# A minibinder for a Sphingobacterium fibronectin type-III domain-containing protein

This site asks a binder to cover exposed aromatic side chains while accommodating the charged and polar groups around them. It lies on a helix and nearby loops of a fibronectin type-III domain-containing protein from Sphingobacterium. All structures and changes in binding described here come from computation, not experiment.

Target sequence: MNIKQQALGGFKRASDEAVLAKGKTVLLAMTNNPNFENPNPALAALVEVVDTYEQKLSVARWRRRSTEDTTIKNEARNAVEKMLKRLAFYVTHAADGSLSVLLSSGFDVSGLPQKKDAPTGVTGVNLRDGGQSGQMRLDFDKNKLAKIYEYQICEVDSRGLPGEWNEGYITTSSRHNVIAPLTFLQCYGVRVRAINGYGRSEWSEIVIHVVR

Starting binder, 69 residues: MTEEEADQFLEEAHKLYMLYGQDNPEAKRIFFRMLELAPNPEDPEDQEEFLKAFEEYKELAKKLKEEQQ

Backbone model:
């Protein structure tokens, strides 16, 4: 194949968090890297725009945020993306066809086979009272790699120690999972994992709730 | 010249590099010159030198394309 590999400096449908994470990954990979002695744009400039973006993203995620806060965050994101784009051009030319140099940059590289991965861990696990006594409601963040989720329930003893996990339940939904029937005033623990055709995530943190 | 216009020229030079300029030290030298001159201030001298470097890059790419024929 005559298609040359390059560092990918663009973002398609990337979340704000993904852009921030990429900026930090590239900074970490290129700082004190002998493959890249004179990066342009300078890494000090990238540090500044990434730090600014992180600060503005934090403000834009606050529930008291304004429309102006979101606009300022978008401008900071754009500065990071522009700088990463120029830096990706630099990296591609500096590597001049060397895959090992490209990979050392922290950028994604064009033309590599994409690994198929098991899902990442489930986050945002939350238990609350269900609609009736003796019920709990389980919600968690949707996992984009998951095809299904498994959750397990245990009783928590008077010392706060988890007992044995049950067989578990399978669901395709990250929201509105009702767990019933449960014993009034009993403390329960729940854990969740994501599953796809390539594997299973680790179990989530255990979340504890007293049934009412 | 705006920052967006400079990025457009850099992107065009990069496309030419991917087609014709790999393994050529002169292509690398000119592209790094463009990066150094890419206007962050609108200095007319830097802008003039940047555009001259881009024209030099295009001429190099034409020569390299002909050599691949």
């Amino acid at each position: 194949m005559n298609i040359k590999q390059q560092a990918l400096g663009g973002f398609k449908r990337a979340s704000d968090e993904a852009v921030l994470a990429k900026g930090k990954t590239v900074l970490l990979a290129m700082t004190n890297n002998p493959n890249f002695e004179n990066p342009n744009p300078a890494l000090a400039a990238l540090v500044e725009v990434v730090d600014t973006y992180e600060q503005k993203l934090s403000v834009a995620r606050w529930r008291r945020r304004s429309t102006e806060d979101t606009t300022i965050k978008n401008e900071a994101r754009n500065a990071v993306e522009k700088m990463l784009k120029r830096l990706a051009f630099y990296v591609t030319h500096a590597a001049d066809g060397s895959l090992s140099v490209l990979l050392s940059s922290g950028f994604d590289v064009s033309g590599l086979p994409q690994k198929k991965d098991a899902p990442t861990g489930v986050t945002g696990v939350n238990l609350r009272d269900g609609g009736q006594s003796g019920q709990m409601r389980l919600d968690f963040d949707k996992n984009k790699l998951a095809k299904i989720y498994e959750y397990q329930i245990c009783e928590v003893d008077s010392r706060g120690l988890p007992g044995e996990w049950n067989e578990g339940y399978i669901t395709t939904s990250s929201r509105h999972n009702v767990i019933a029937p449960l014993t009034f005033l009993q403390c329960y623990g729940v854990r969740v994992r994501a599953i796809n055709g390539y594997g299973r995530s680790e179990w989530s943190e255990i979340v504890i709730h007293v049934v009412r | 010249m705006t920052e967006e216009e400079a990025d457009q020229f850099l992107e065009e030079a990069h496309k030419l590099y991917m087609l014709y300029g790999q393994d050529n030290p002169e292509a690398k030298r000119i592209f790094f010159r463009m990066l150094e001159l890419a206007p962050n201030p609108e200095d007319p001298e830097d802008q003039e030198e940047f555009l001259k470097a881009f024209e030099e890059y295009k001429e190099l790419a034409k020569k390299l394309k002909e050599e691949q024929q």

Binder helices 1 and 2 cover target Phe89, Tyr90 and His93, while acidic residues on helix 1 pair with target Lys82, Lys85 and Arg86. Each candidate is made from, and compared with, the template, meaning the best design so far.

## Leu10Tyr, Glu11Pro and Phe32His

The candidate with Leu10Tyr, Glu11Pro and Phe32His ranks far worse. In the template, binder Leu10 and Glu11 lie against target Phe89, Glu11 pairs with target Lys85, and binder Phe32 covers target Tyr90, His93 and Ala94. The candidate cannot be placed reliably. Proline may disrupt helix 1, but its effect is not isolated.

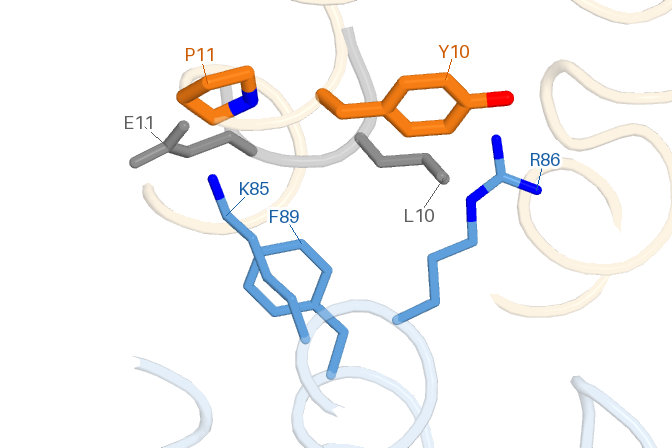
Leu10Tyr and Glu11Pro are overlaid on the template's pose, with old side chains gray, new ones orange, and target Lys85, Arg86 and Phe89 blue. Here and below, any dashes link polar atoms that lie close in one sampled model; the text goes by what most predictions agree on, which may be fewer bonds.

## Glu3Ser, Leu19Phe and Glu36Asp

Together, Glu3Ser, Leu19Phe and Glu36Asp leave predicted affinity about the same. Marginal contacts become hydrogen bonds: Ser3 to target Arg86, Asp36 to target Asn40, and a backbone bond between Phe19 and target Lys4. Such peripheral bonds may gain little over bonds to water.

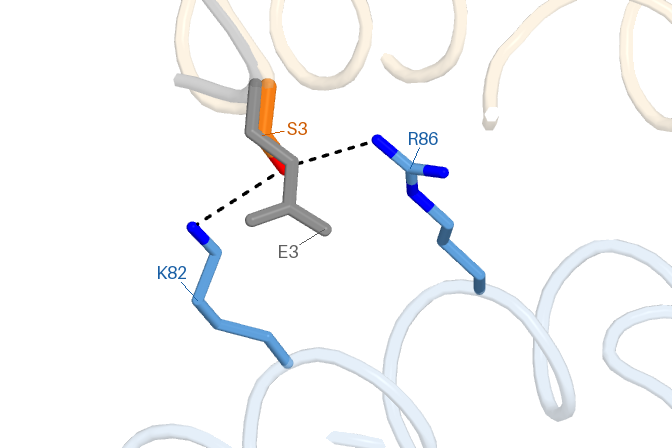
Glu3Ser is shown with target Lys82 and Arg86.

## Glu11Tyr

Glu11Tyr ranks about level with the template. This helix 1 position loses its salt bridge to target Lys85 but still rests on target Phe89. Either the charge pair contributes little or the aromatic ring compensates for it.

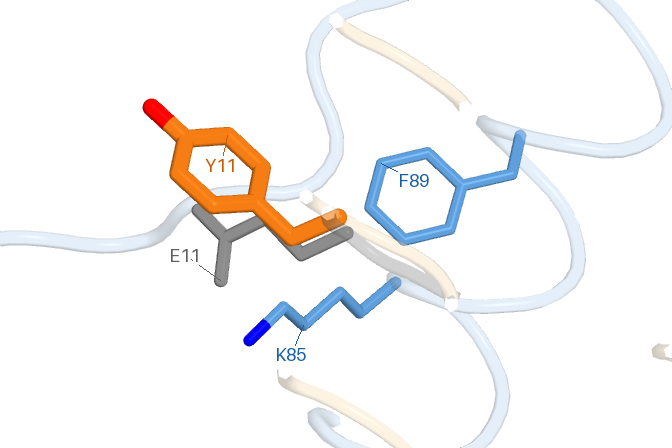
Glu11Tyr appears beside target Lys85 and Phe89.

## Pro39Arg

Pro39Arg, in binder helix 2, is predicted to improve binding greatly, and this candidate becomes the template. The proline only grazes target Arg86, and the arginine only grazes target Pro39, Asn40, Ala42 and Arg86.

Firmer contacts appear elsewhere. Binder Glu36 hydrogen-bonds to target Asn40, binder Ala38 makes a backbone hydrogen bond with target Arg86, and binder Tyr17 settles against target Asp96. Removing proline may let helix 2 seat better, which could matter more than adding arginine.

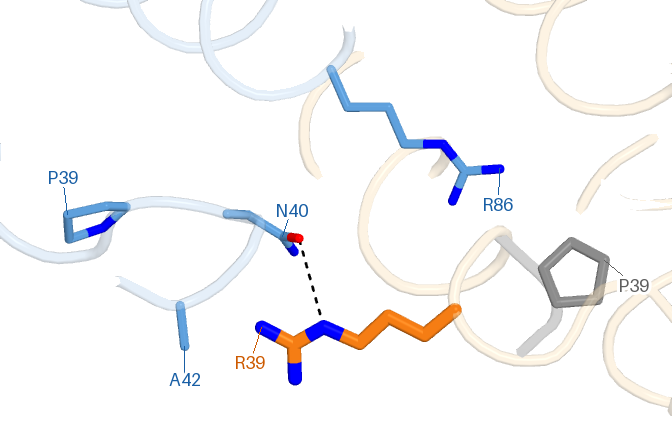
Binder edit Pro39Arg is shown with target Pro39, Asn40, Ala42 and Arg86.

## Tyr17Trp

Predicted affinity is lower with Tyr17Trp. The helix 1 tyrosine touches target Thr92, His93 and Asp96 and hydrogen-bonds to the last. Tryptophan loses that bond and the Thr92 contact, and a new salt bridge from binder Lys28 to target Asp96 apparently falls short of replacing them.

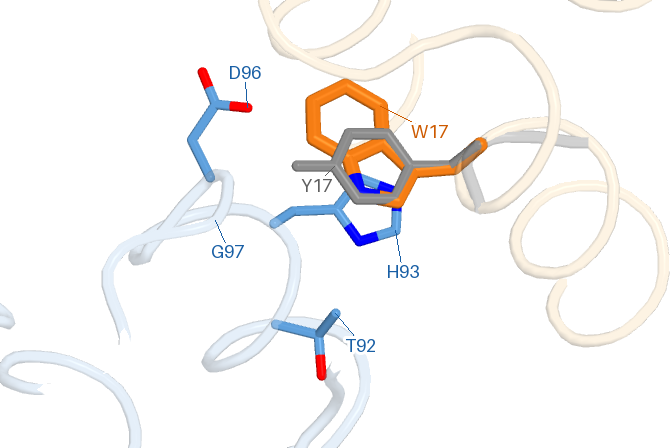
Tyr17Trp is drawn with target Thr92, His93, Asp96 and Gly97.

## Pro25Glu

Pro25Glu ranks worse. Neither residue at this helix 2 position keeps a stable contact with the target, so the contacts do not explain the result.

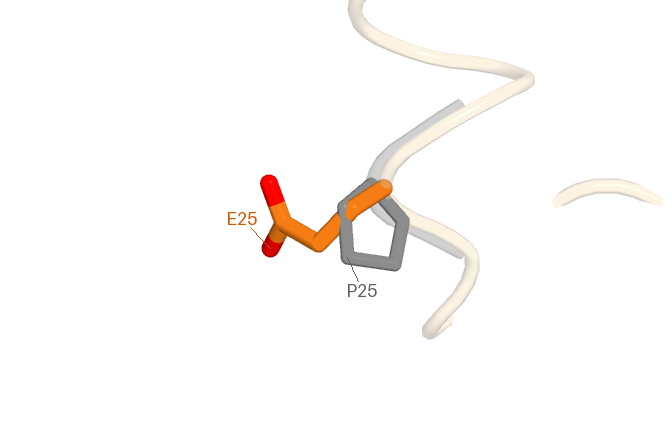
Pro25Glu is shown with no target residue near enough to draw.

## Glu3Asp, Glu55Lys and Tyr57Arg

Combining Glu3Asp, Glu55Lys and Tyr57Arg gives higher predicted affinity, and all three enter the template. On helix 1, Asp3 forms a salt bridge with target Arg86, which Glu3 hardly reaches. On helix 3, position 55 has no lasting target contact either way, and Arg57 gives up the tyrosine's hydrogen bond to target His93.

Binder His14 also gains packing against target His93, while binder Tyr17 loses its packing against target Asp96. The salt bridge is a plausible source of the gain, though the helix 3 edits may contribute.

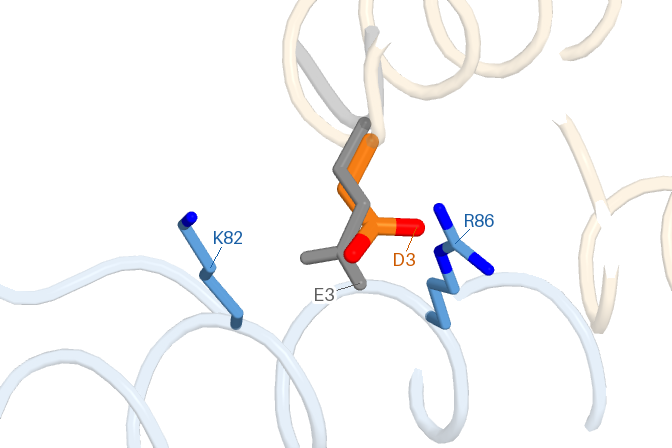
Glu3Asp appears with target Lys82 and Arg86.

## Asp3Asn, Leu10Phe and Tyr17Phe

Asp3Asn, Leu10Phe and Tyr17Phe are jointly predicted to impair binding. Asn3 trades the salt bridge to target Arg86 for a backbone hydrogen bond, and Phe17 lacks the hydroxyl that bonds to target Asp96. Phe10 keeps leucine's partners. Binder Glu36 and Ala38 lose their hydrogen bonds, although binder Leu35 gains contacts with target Asn40 and Arg86. The polar losses may explain the decline, but no single edit can be blamed.

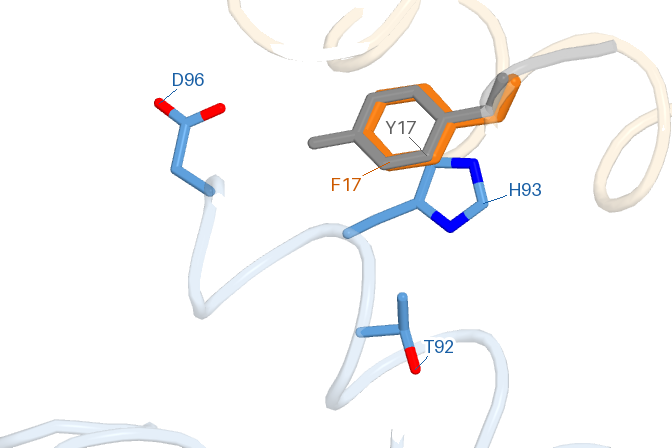
Tyr17Phe is shown with target Thr92, His93 and Asp96.

## Tyr17Trp on the current template

This time Tyr17Trp makes no clear difference to the ranking. Again the hydrogen bond to target Asp96 goes, and binder Lys28 pairs with that residue. Here, however, tyrosine has no packing against target Thr92 to lose, and tryptophan adds packing against Asp96, which may even the exchange. The template keeps tyrosine.

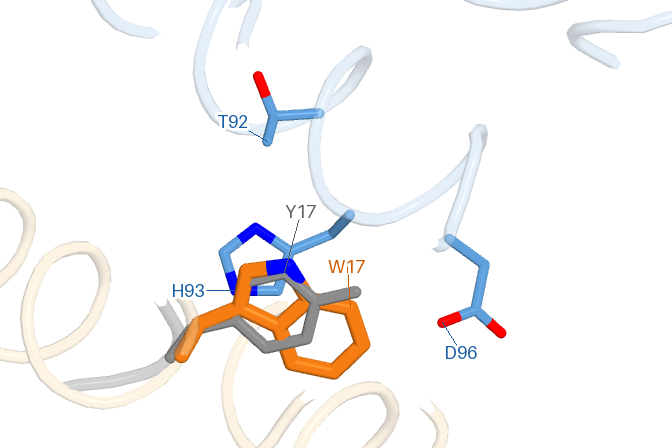
Tyr17Trp appears beside target Thr92, His93 and Asp96.

## Phe31Ser, Ala38Gln and Gln68Leu

With Phe31Ser, Ala38Gln and Gln68Leu, predicted affinity is much lower. On helix 2, Ser31 still touches target Phe89 and His93 and adds a hydrogen bond to the latter, while Gln38 loses the backbone bond to target Arg86. Leu68, on helix 3, meets target Met1.

Helix 1 suffers too, losing the Asp3 salt bridge and some packing by Glu11 and His14. Removing the large Phe31 ring may loosen the whole interface, though the edit at position 38 could share responsibility.

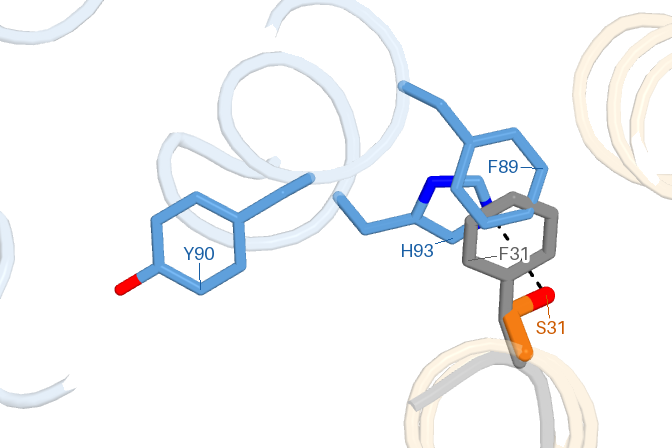
Phe31Ser is drawn with target Phe89, Tyr90 and His93.

## His14Asp

His14Asp is predicted to impair binding. From helix 1, histidine hydrogen-bonds to target Gln6 and fits against target Phe89, Thr92 and His93. Aspartate retains only Phe89 and His93, and its charge is probably costly to bury there. Binder Met18 gains contact with target Gln5, but binder Asp23 loses its backbone bond to target Asp96, and binder Leu35 leaves target Asn40.

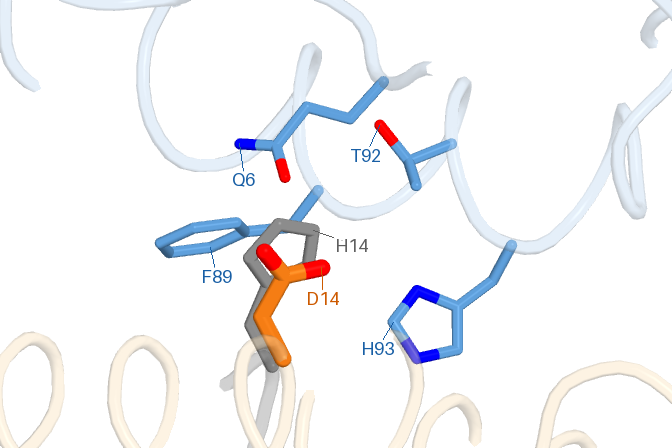
His14Asp is shown among target Gln6, Phe89, Thr92 and His93.

## His14Phe

The His14Phe candidate ranks far worse, and no dependable bound structure emerges. Phenylalanine offers a ring but cannot hydrogen-bond to target Gln6, suggesting that this position needs polarity or has no room for extra bulk.

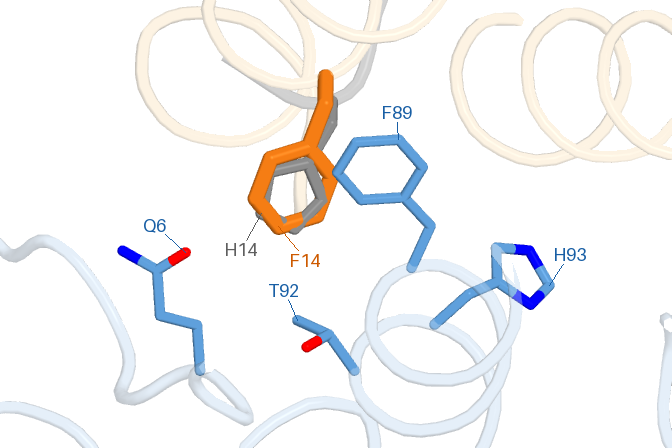
His14Phe appears with target Gln6, Phe89, Thr92 and His93.

## Leu19Lys, Pro25Glu and Gln47Ala

Leu19Lys, Pro25Glu and Gln47Ala together rank better and are carried forward. The contacts offer no explanation. Lys19, on helix 1, loses leucine's faint touch on target Met1, and position 47, on helix 3, has no lasting target contact before or after. Glu25 sits near the like charge of target Asp96, and binder Gln22 comes away from target Lys4. Since Pro25Glu alone ranks worse on an earlier template, it may simply be a passenger.

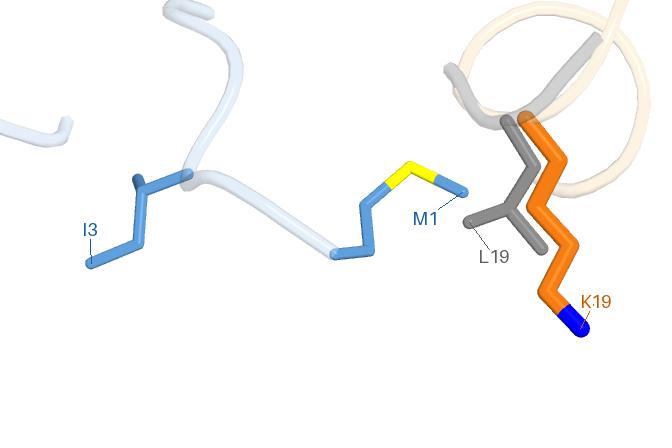
Leu19Lys is drawn with target Met1 and Ile3.

## His14Asn, Phe31Glu and Leu35Lys

Predicted affinity is far lower for His14Asn, Phe31Glu and Leu35Lys, and the binder's placement is uncertain. In the template, Phe31 covers target Phe89 and His93, and Leu35 lies against target Asn40 and Tyr90. Putting charges at both positions probably spoils the hydrophobic face of helix 2, although His14Asn changes the interface as well.

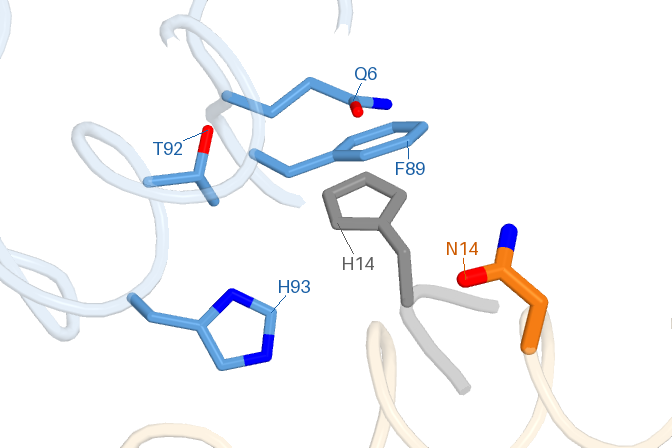
His14Asn is overlaid on the template's pose beside target Gln6, Phe89, Thr92 and His93.

## His14Asn, Lys19Leu and Arg39Glu

His14Asn, Lys19Leu and Arg39Glu leave the ranking essentially unchanged, so the template stays. Asn14 loses contact with target Thr92 but keeps the hydrogen bond to target Gln6 and the packing against Phe89 and His93. Neither residue at binder position 19 holds a target contact, and Glu39 bonds to target Asn40 just as Arg39 does.

Unless these edits offset one another, charge at position 39 matters little, and the previous candidate's fall stems mainly from its helix 2 edits.

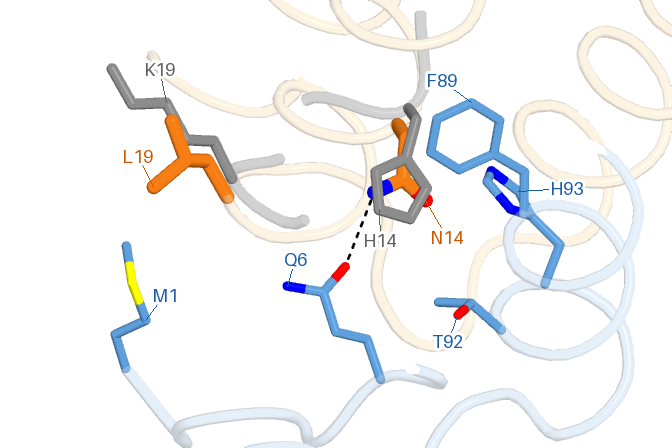
His14Asn and Lys19Leu are shown with target Met1, Gln6, Phe89, Thr92 and His93.

## The final design and what the target favors

The best design carries Glu3Asp, Leu19Lys, Pro25Glu, Pro39Arg, Gln47Ala, Glu55Lys and Tyr57Arg. It ranks far better than the start, and its interface is predicted with confidence.

Final sequence: MTDEEADQFLEEAHKLYMKYGQDNEEAKRIFFRMLELARNPEDPEDAEEFLKAFKERKELAKKLKEEQQ

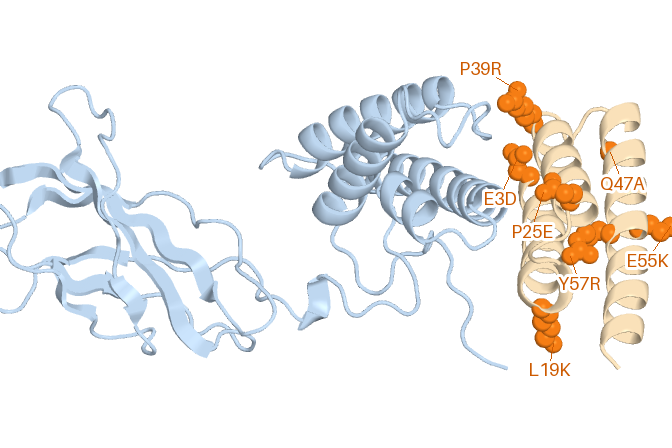
The final complex shows the target pale blue, the binder pale orange, and side chains that differ from the start as orange spheres.

The predictions favor hydrophobic side chains at binder Leu10, Phe31, Phe32 and Leu35, covering target Phe89, Tyr90 and His93. Binder position 14 appears to need a neutral polar side chain that reaches target Gln6, either histidine or possibly asparagine. Tyrosine at binder position 17 combines packing against target His93 with a bond to Asp96, and tryptophan at best matches it.

At the rim, the favored design meets target Arg86 with binder Asp3, Asp7 and the Ala38 backbone. The salt bridge from binder Glu11 seems replaceable, and position 39 seems to accept either charge in place of proline. The predictions argue against aspartate or phenylalanine at position 14 and, on evidence from combined edits only, against proline within helix 1 and small or charged residues on the hydrophobic face of helix 2.